Side-chain changes in a nanobody designed against a regulatory protein

Target, a regulatory protein or one domain of it: MRTRTRPNQDIRDMLKDNGLTQWDLCKALELSEMTLYRRLRDELPEDQKQEYMKVIERLITLNA

Starting nanobody, numbered sequentially along the chain: QVQLVESGGGLVQPGGSLRLSCVASGFTSIGSYMNWFRQAPGKEREFVAGVSWLTGTTYYADSVKGRFTVSRDDAKNTVYLQMNSLKPEDTGVYYCKRENPFSGKELWGQGTQVTVSS

Folding the sequences together gives this model.
Amino acid sequence: MRTRTRPNQDIRDMLKDNGLTQWDLCKALELSEMTLYRRLRDELPEDQKQEYMKVIERLITLNA
Amino acid sequence: QVQLVESGGGLVQPGGSLRLSCVASGFTSIGSYMNWFRQAPGKEREFVAGVSWLTGTTYYADSVKGRFTVSRDDAKNTVYLQMNSLKPEDTGVYYCKRENPFSGKELWGQGTQVTVSS
């Protein structure tokens, strides 16, 4: 059985699991949806990925 | 339109205190840094203190450590610079700057004058 995952699935899951969308992330980062789509198209280097994760964690806190 | 507006500057005697405010309007900047810079006449702008909106981590130039405190109020989109034990060398125009490392956008305020007379 083959598991299907997209690049940056961890980021995508973190958003979904917390009721957030990529649009929420775009607004927080002052990015267009197209820019964020392009950045998530390929797996981010781990250090960059952690910066996005920190933003999402902050969004969760502000929405709590 | 996004703007940064500094306030709280003034004239103070050595050893005195001032509290600067920088109010950001028209945006949410979770991934940004809010930094204070200062510039004396004829000198380059120099970093004073800053805070990450993302983590709340604060940063200070060596010349102000222990005397200045930067803080933030997320609800008001405001950053404060509490300046204690002021010295004549702290005199200058204090600017706040928003830096967004994700978008590459930078924004400067107009500045507020701080004068510490000896």

All structures and effects on binding are computed estimates, and none has been tested experimentally.

Given S52Y in the binder's CDR2, the model expected better binding than for the starting design. Serine had made no consistent contact, whereas the longer tyrosine hydrogen-bonded to target E51, and binder L54 also came to rest against that glutamate. This candidate became the reference.

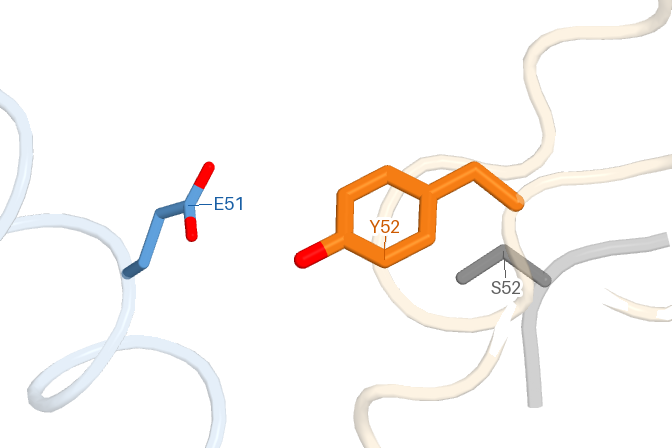
S52Y beside target E51, with the old side chain in gray, the new one in orange and target residues in blue. Each close-up shows one of several predicted models, with close polar atoms joined by dashes; only those that persist from model to model count as bonds in the text.

When L54E and S103G were introduced, the predicted complex was far weaker, with no reliable binding arrangement. L54 had lain against target E51, K54 and V55, and S103, in CDR3, against target E30. Glutamate may have been repelled by E51, and glycine may have loosened the loop. The reference was kept.

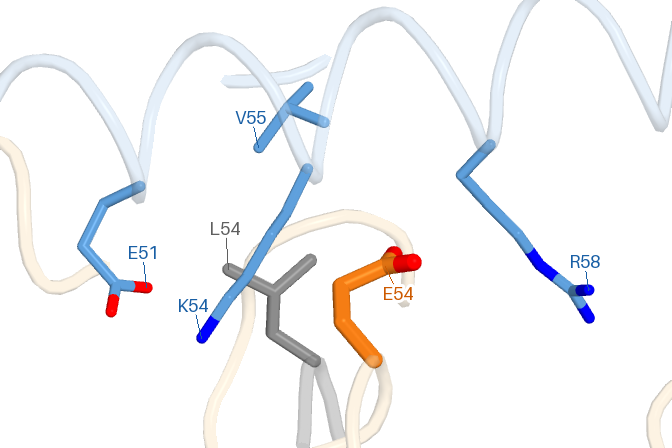
L54E near target E51, K54, V55 and R58.

Y52F with R98L reduced predicted engagement sharply, leaving the nanobody's placement uncertain. The pair removed both the hydroxyl that bonded to target E51 and the CDR3 charge that formed a salt bridge with target E30. Either loss could have been responsible, and neither change was retained.

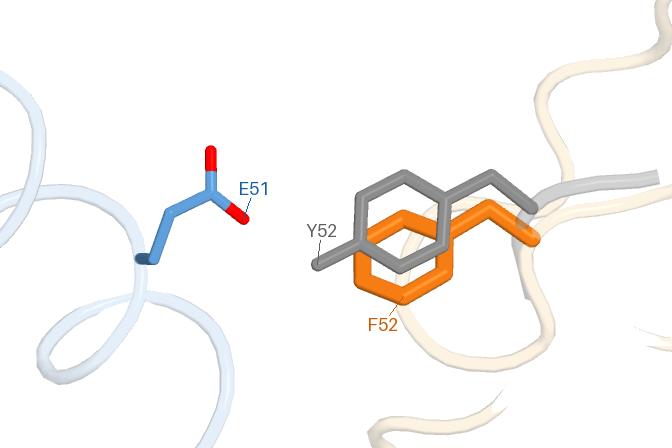
Y52F beside target E51.

With L54Y and F102R, the model expected much poorer binding and found no dependable pose. F102, in CDR3, had nestled among target L29, E51, Y52 and V55, with a backbone hydrogen bond to target R39. Arginine probably suited this largely nonpolar site badly, although tyrosine may also have crowded position 54. Both were discarded.

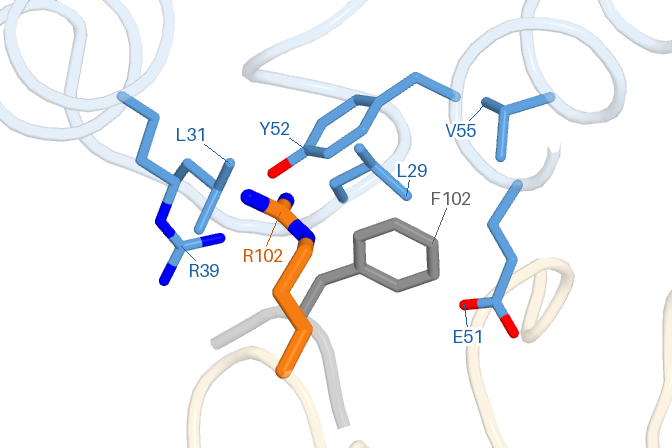
F102R laid onto the earlier design's pose, among target L29, L31, R39, E51, Y52 and V55.

Introducing S103V and K105R made the modeled complex far weaker, without a well-defined orientation. S103 had rested on target E30, which K105 only grazed. These modest contacts did not explain so large an effect, and the reference stood.

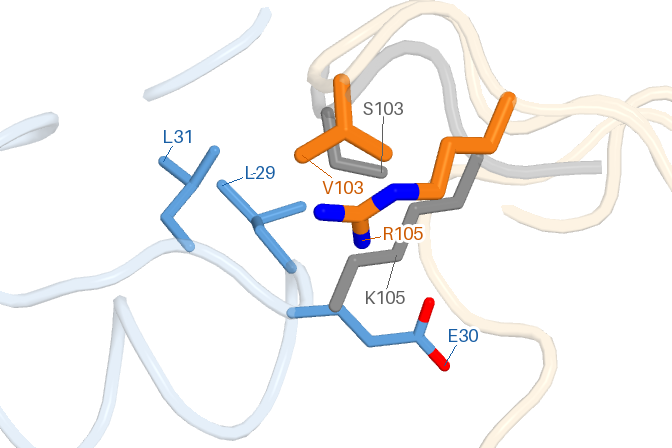
S103V and K105R near target L29, E30 and L31.

The predicted effect of F102L with S103N was a large drop in engagement, and the pair was set aside. No reliable complex formed. Leucine preserved hydrophobicity but lacked the ring that had spanned target L29, Y52 and V55, while the part played by asparagine beside target E30 could not be separated.

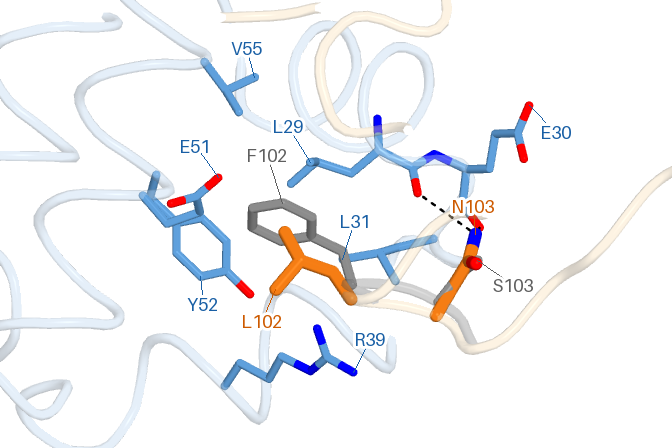
F102L and S103N near target L29, E30, R39, E51, Y52 and V55.

Given Y52F, L54K and T55V, expected binding was greatly diminished and the pose unresolved. The candidate gave up the hydroxyl bonded to target E51, put a positive charge near target K54 and R58, and altered a threonine that had only brushed target K54. Lost hydrogen bonding and repulsion were both plausible causes. None of the changes was kept.

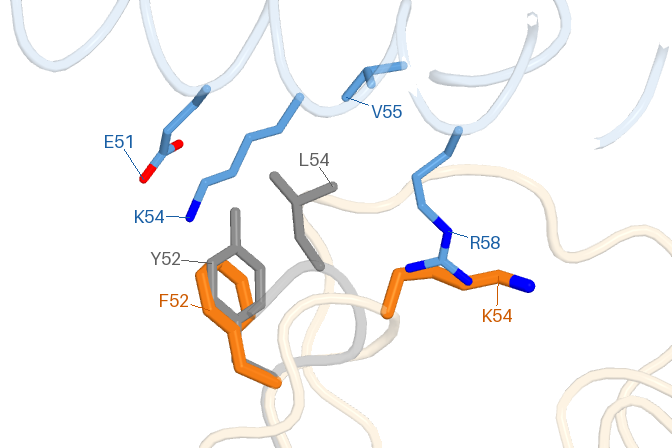
L54K and Y52F laid onto the earlier design's pose, near target E51, K54, V55 and R58.

When F102L was introduced alone, the predicted complex was far weaker, with no settled placement, and the change was rejected. Leucine was thus sufficient to account for the earlier result with S103N. The site between target L29, Y52 and V55 appeared to need a broad aromatic surface as well as hydrophobicity.

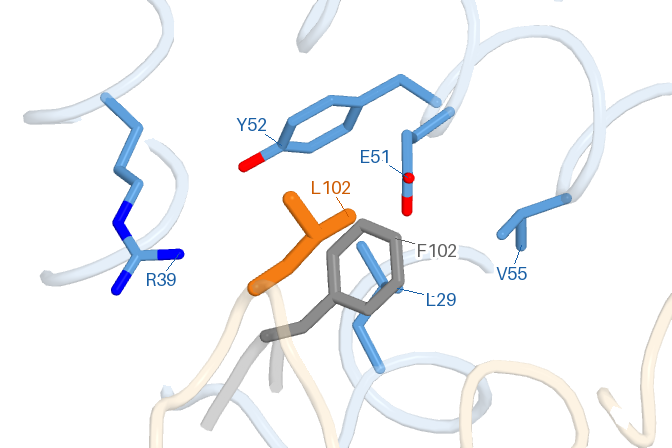
F102L among target L29, R39, E51, Y52 and V55.

F102W with S103N improved predicted engagement, and this candidate became the reference. Tryptophan preserved the contacts of phenylalanine with a larger ring system, and N103 hydrogen-bonded to the backbone of target E30. In CDR1, S29 and I30 gained hydrogen bonds to the backbone of target A28, and S29 met target E30, while binder L54 lost contact with target E51. Neither change could be credited alone.

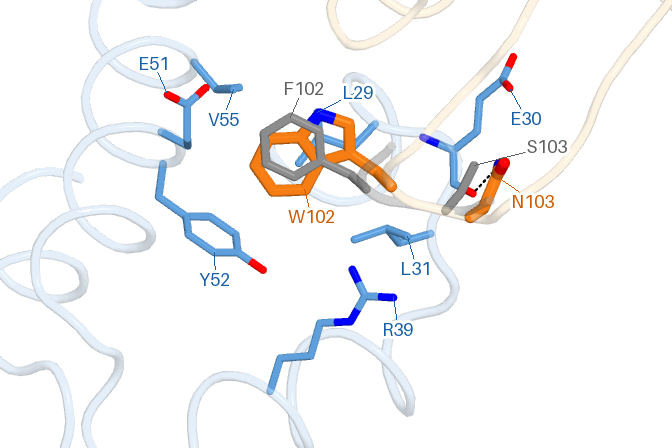
F102W and S103N near target L29, E30, R39, E51, Y52 and V55.

For I30R with N103V, the model expected much worse binding and could not place the nanobody reliably. I30 had lain against target A28 and R58, so arginine may have met charge repulsion there. Valine also lacked the amide available to N103 for bonding to the backbone of target E30. The reference was unchanged.

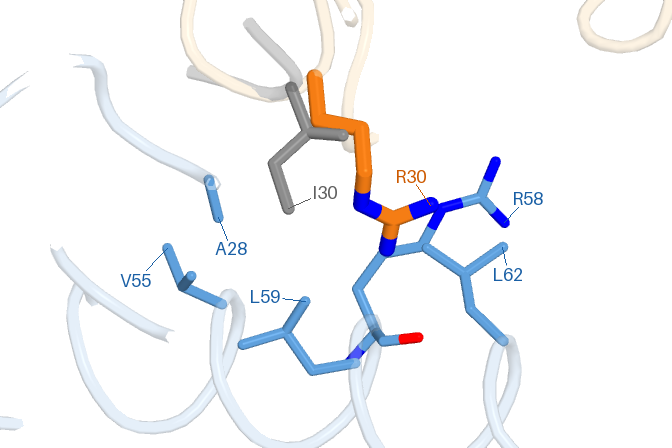
I30R laid onto the earlier design's pose, near target A28, V55, R58, L59 and L62.

With L54I and W102L in place, the computed complex was far weaker and its arrangement uncertain, so neither was carried forward. Isoleucine was a conservative replacement beside target K54, V55 and R58. The likelier cause was loss of the ring at binder position 102, where leucine alone had already been disruptive.

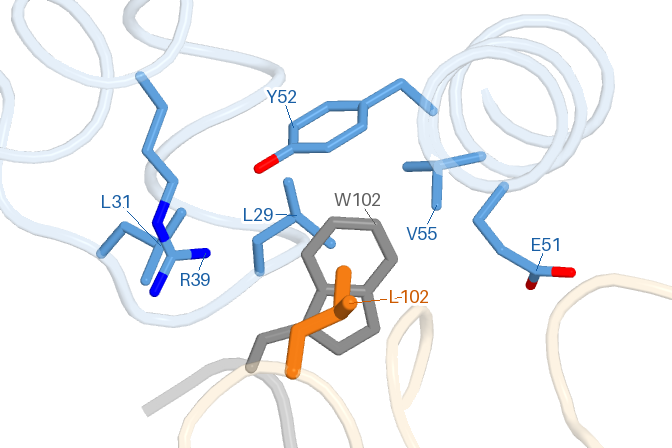
W102L among target L29, L31, R39, E51, Y52 and V55.

The CDR1 changes S29L, I30F and S32A reduced predicted engagement and were not adopted. F30 reached across target A28, L29, V55, R58, L59 and L62, but the hydrogen bonds from CDR1 to target A28 disappeared, as did that from binder N100 to target E30. Binder L29 and A32 made no lasting contact. The broader packing apparently did not offset the losses in this combination.

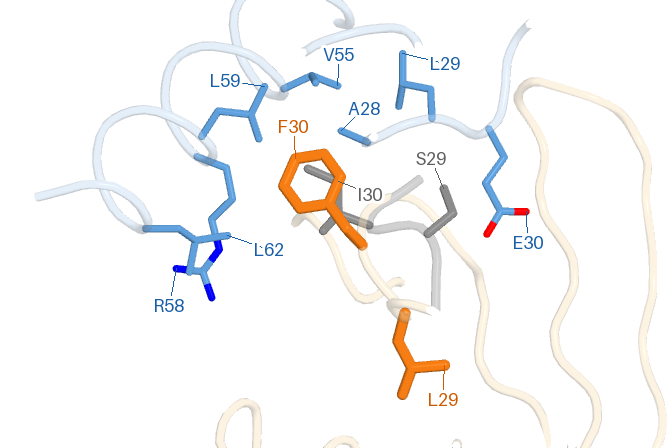
I30F and S29L near target A28, L29, E30, V55, R58, L59 and L62.

Given S29L, I30F and G31A, the model expected improved binding, and the candidate became the reference. F30 covered target A28, V55, R58, L59 and L62, A31 lightly touched target L29, and the same hydrogen bonds were lost as in the preceding candidate. Contacts therefore did not explain the reversal. Replacing flexible G31 may have steadied the loop, or keeping S32 may have mattered.

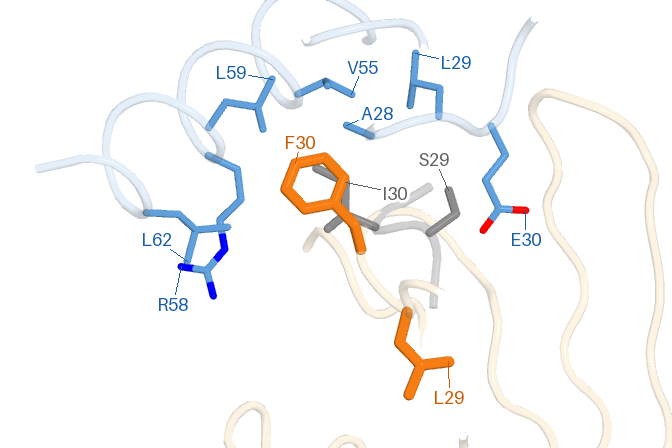
I30F and S29L beside target A28, L29, E30, V55, R58, L59 and L62.

When the reversion F30I was introduced, the predicted complex was weaker. Isoleucine still met target V55, R58, L59 and L62 but no longer reached A28, and binder L54 lost its packing against target R58. This single change suggested that the larger ring filled the helical patch better, and F30 was retained.

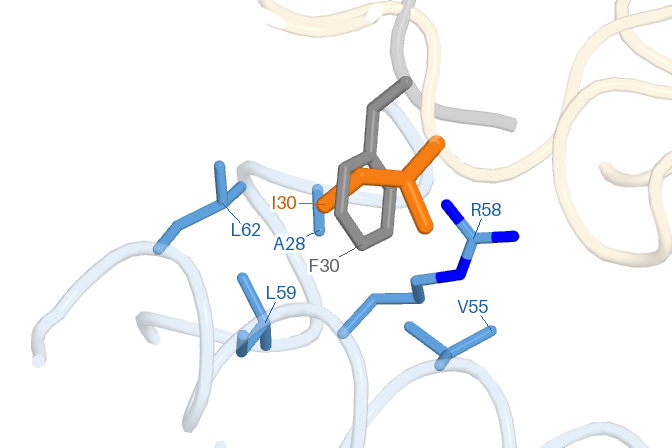
F30I near target A28, V55, R58, L59 and L62.

The modeled effect of F30L with L54D was a steep fall in engagement. L30 kept target R58, L59 and L62 but lost A28 and V55. D54 only skimmed target V55 and R58 and formed no salt bridge despite the nearby positive charges. Both positions seemed to have lost useful nonpolar packing, and the reference stood.

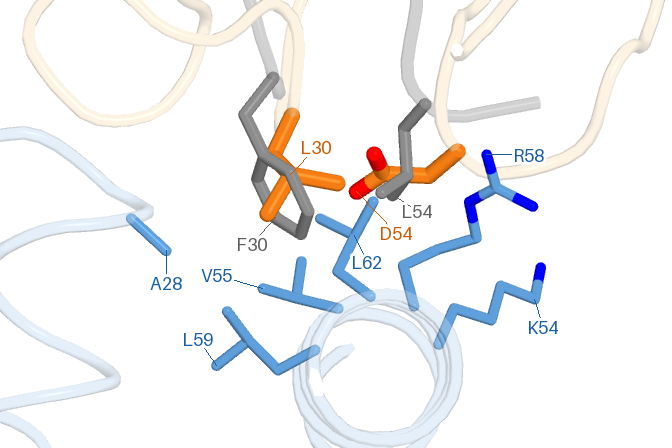
F30L and L54D near target A28, K54, V55, R58, L59 and L62.

With T28N and L54I, expected binding improved, and both entered the reference. N28, in CDR1, remained at the fringe of target E30, and I54 met target K54, V55 and R58 as leucine had. Binder A31 now sat more fully against target L29. A subtle adjustment of fit was plausible but could not be assigned to either change.

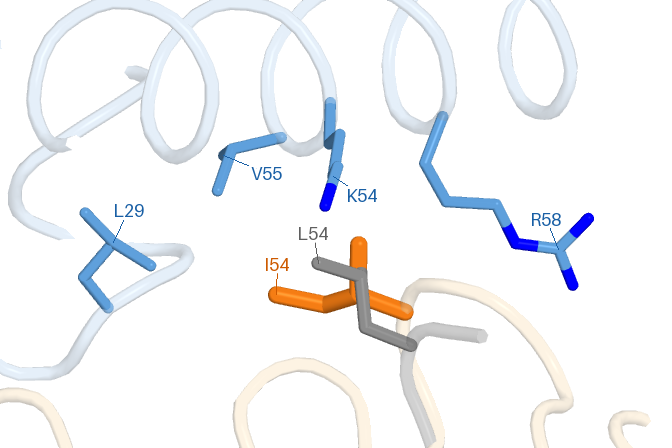
L54I near target L29, K54, V55 and R58.

Introducing F30M and W102M gave a far weaker predicted complex with no trustworthy pose, and both were discarded. Flexible methionines replaced the rigid rings that had flanked target V55, one extending toward target L59 and L62 and the other toward target L29 and Y52. The result was consistent with an aromatic preference, though it did not distinguish the two sites.

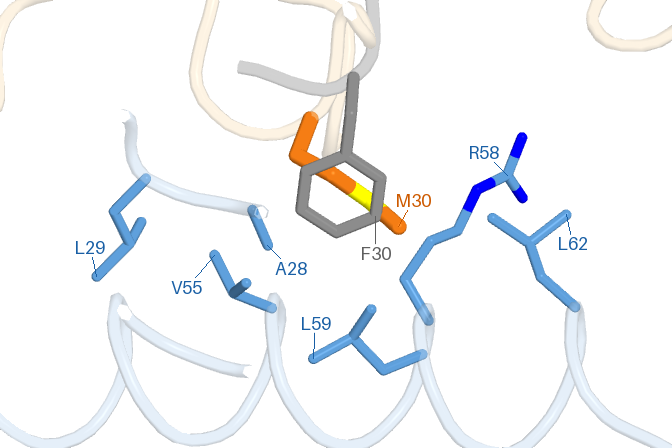
F30M near target A28, L29, V55, R58, L59 and L62.

The best design overall carried T28N, S29L, I30F, G31A, S52Y, L54I, F102W and S103N. It had a confidently modeled interface and was predicted to bind far better than the start.

Its sequence was: QVQLVESGGGLVQPGGSLRLSCVASGFNLFASYMNWFRQAPGKEREFVAGVYWITGTTYYADSVKGRFTVSRDDAKNTVYLQMNSLKPEDTGVYYCKRENPWNGKELWGQGTQVTVSS

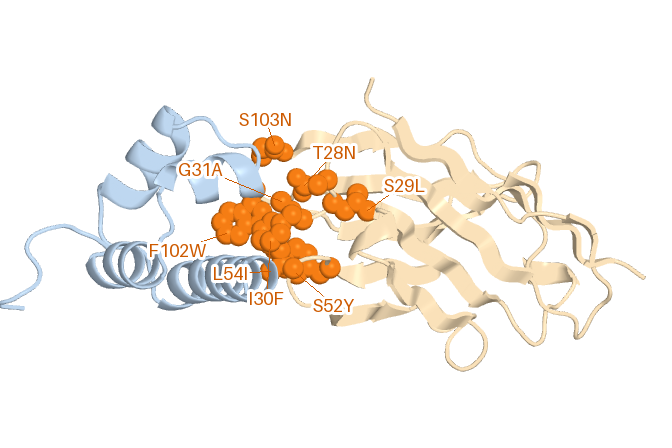
The whole final complex, with the target in pale blue, the binder in pale orange and side chains that differ from the start as orange spheres.

The predictions favored aromatic side chains at two binder positions: phenylalanine at 30, over target A28, V55, R58, L59 and L62, and tryptophan or phenylalanine at 102, among target L29, E51, Y52 and V55. Position 54 suited leucine or isoleucine, packed against target V55 and, presumably, the nonpolar stems of target K54 and R58. Tyrosine was favored over serine at binder position 52, although its hydrogen bond to target E51 was not evident in the final model.

Around this core, the favored design held salt bridges from binder R98 to target E30 and from framework D74 to target R58, despite the like charge of binder R72 nearby. Binder N100 and N103 hydrogen-bonded to the backbones of target L29 and E30, respectively, while binder A31 rested on target L29 and binder T55 on target K54. The predictions argued most directly against leucine at 102 and, in the revised CDR1, isoleucine at 30. They also disfavored charged residues at 30, 54 or 102, valine at 103 and removal of the Y52 hydroxyl or the R98 charge from the binder, though these were examined only alongside other changes.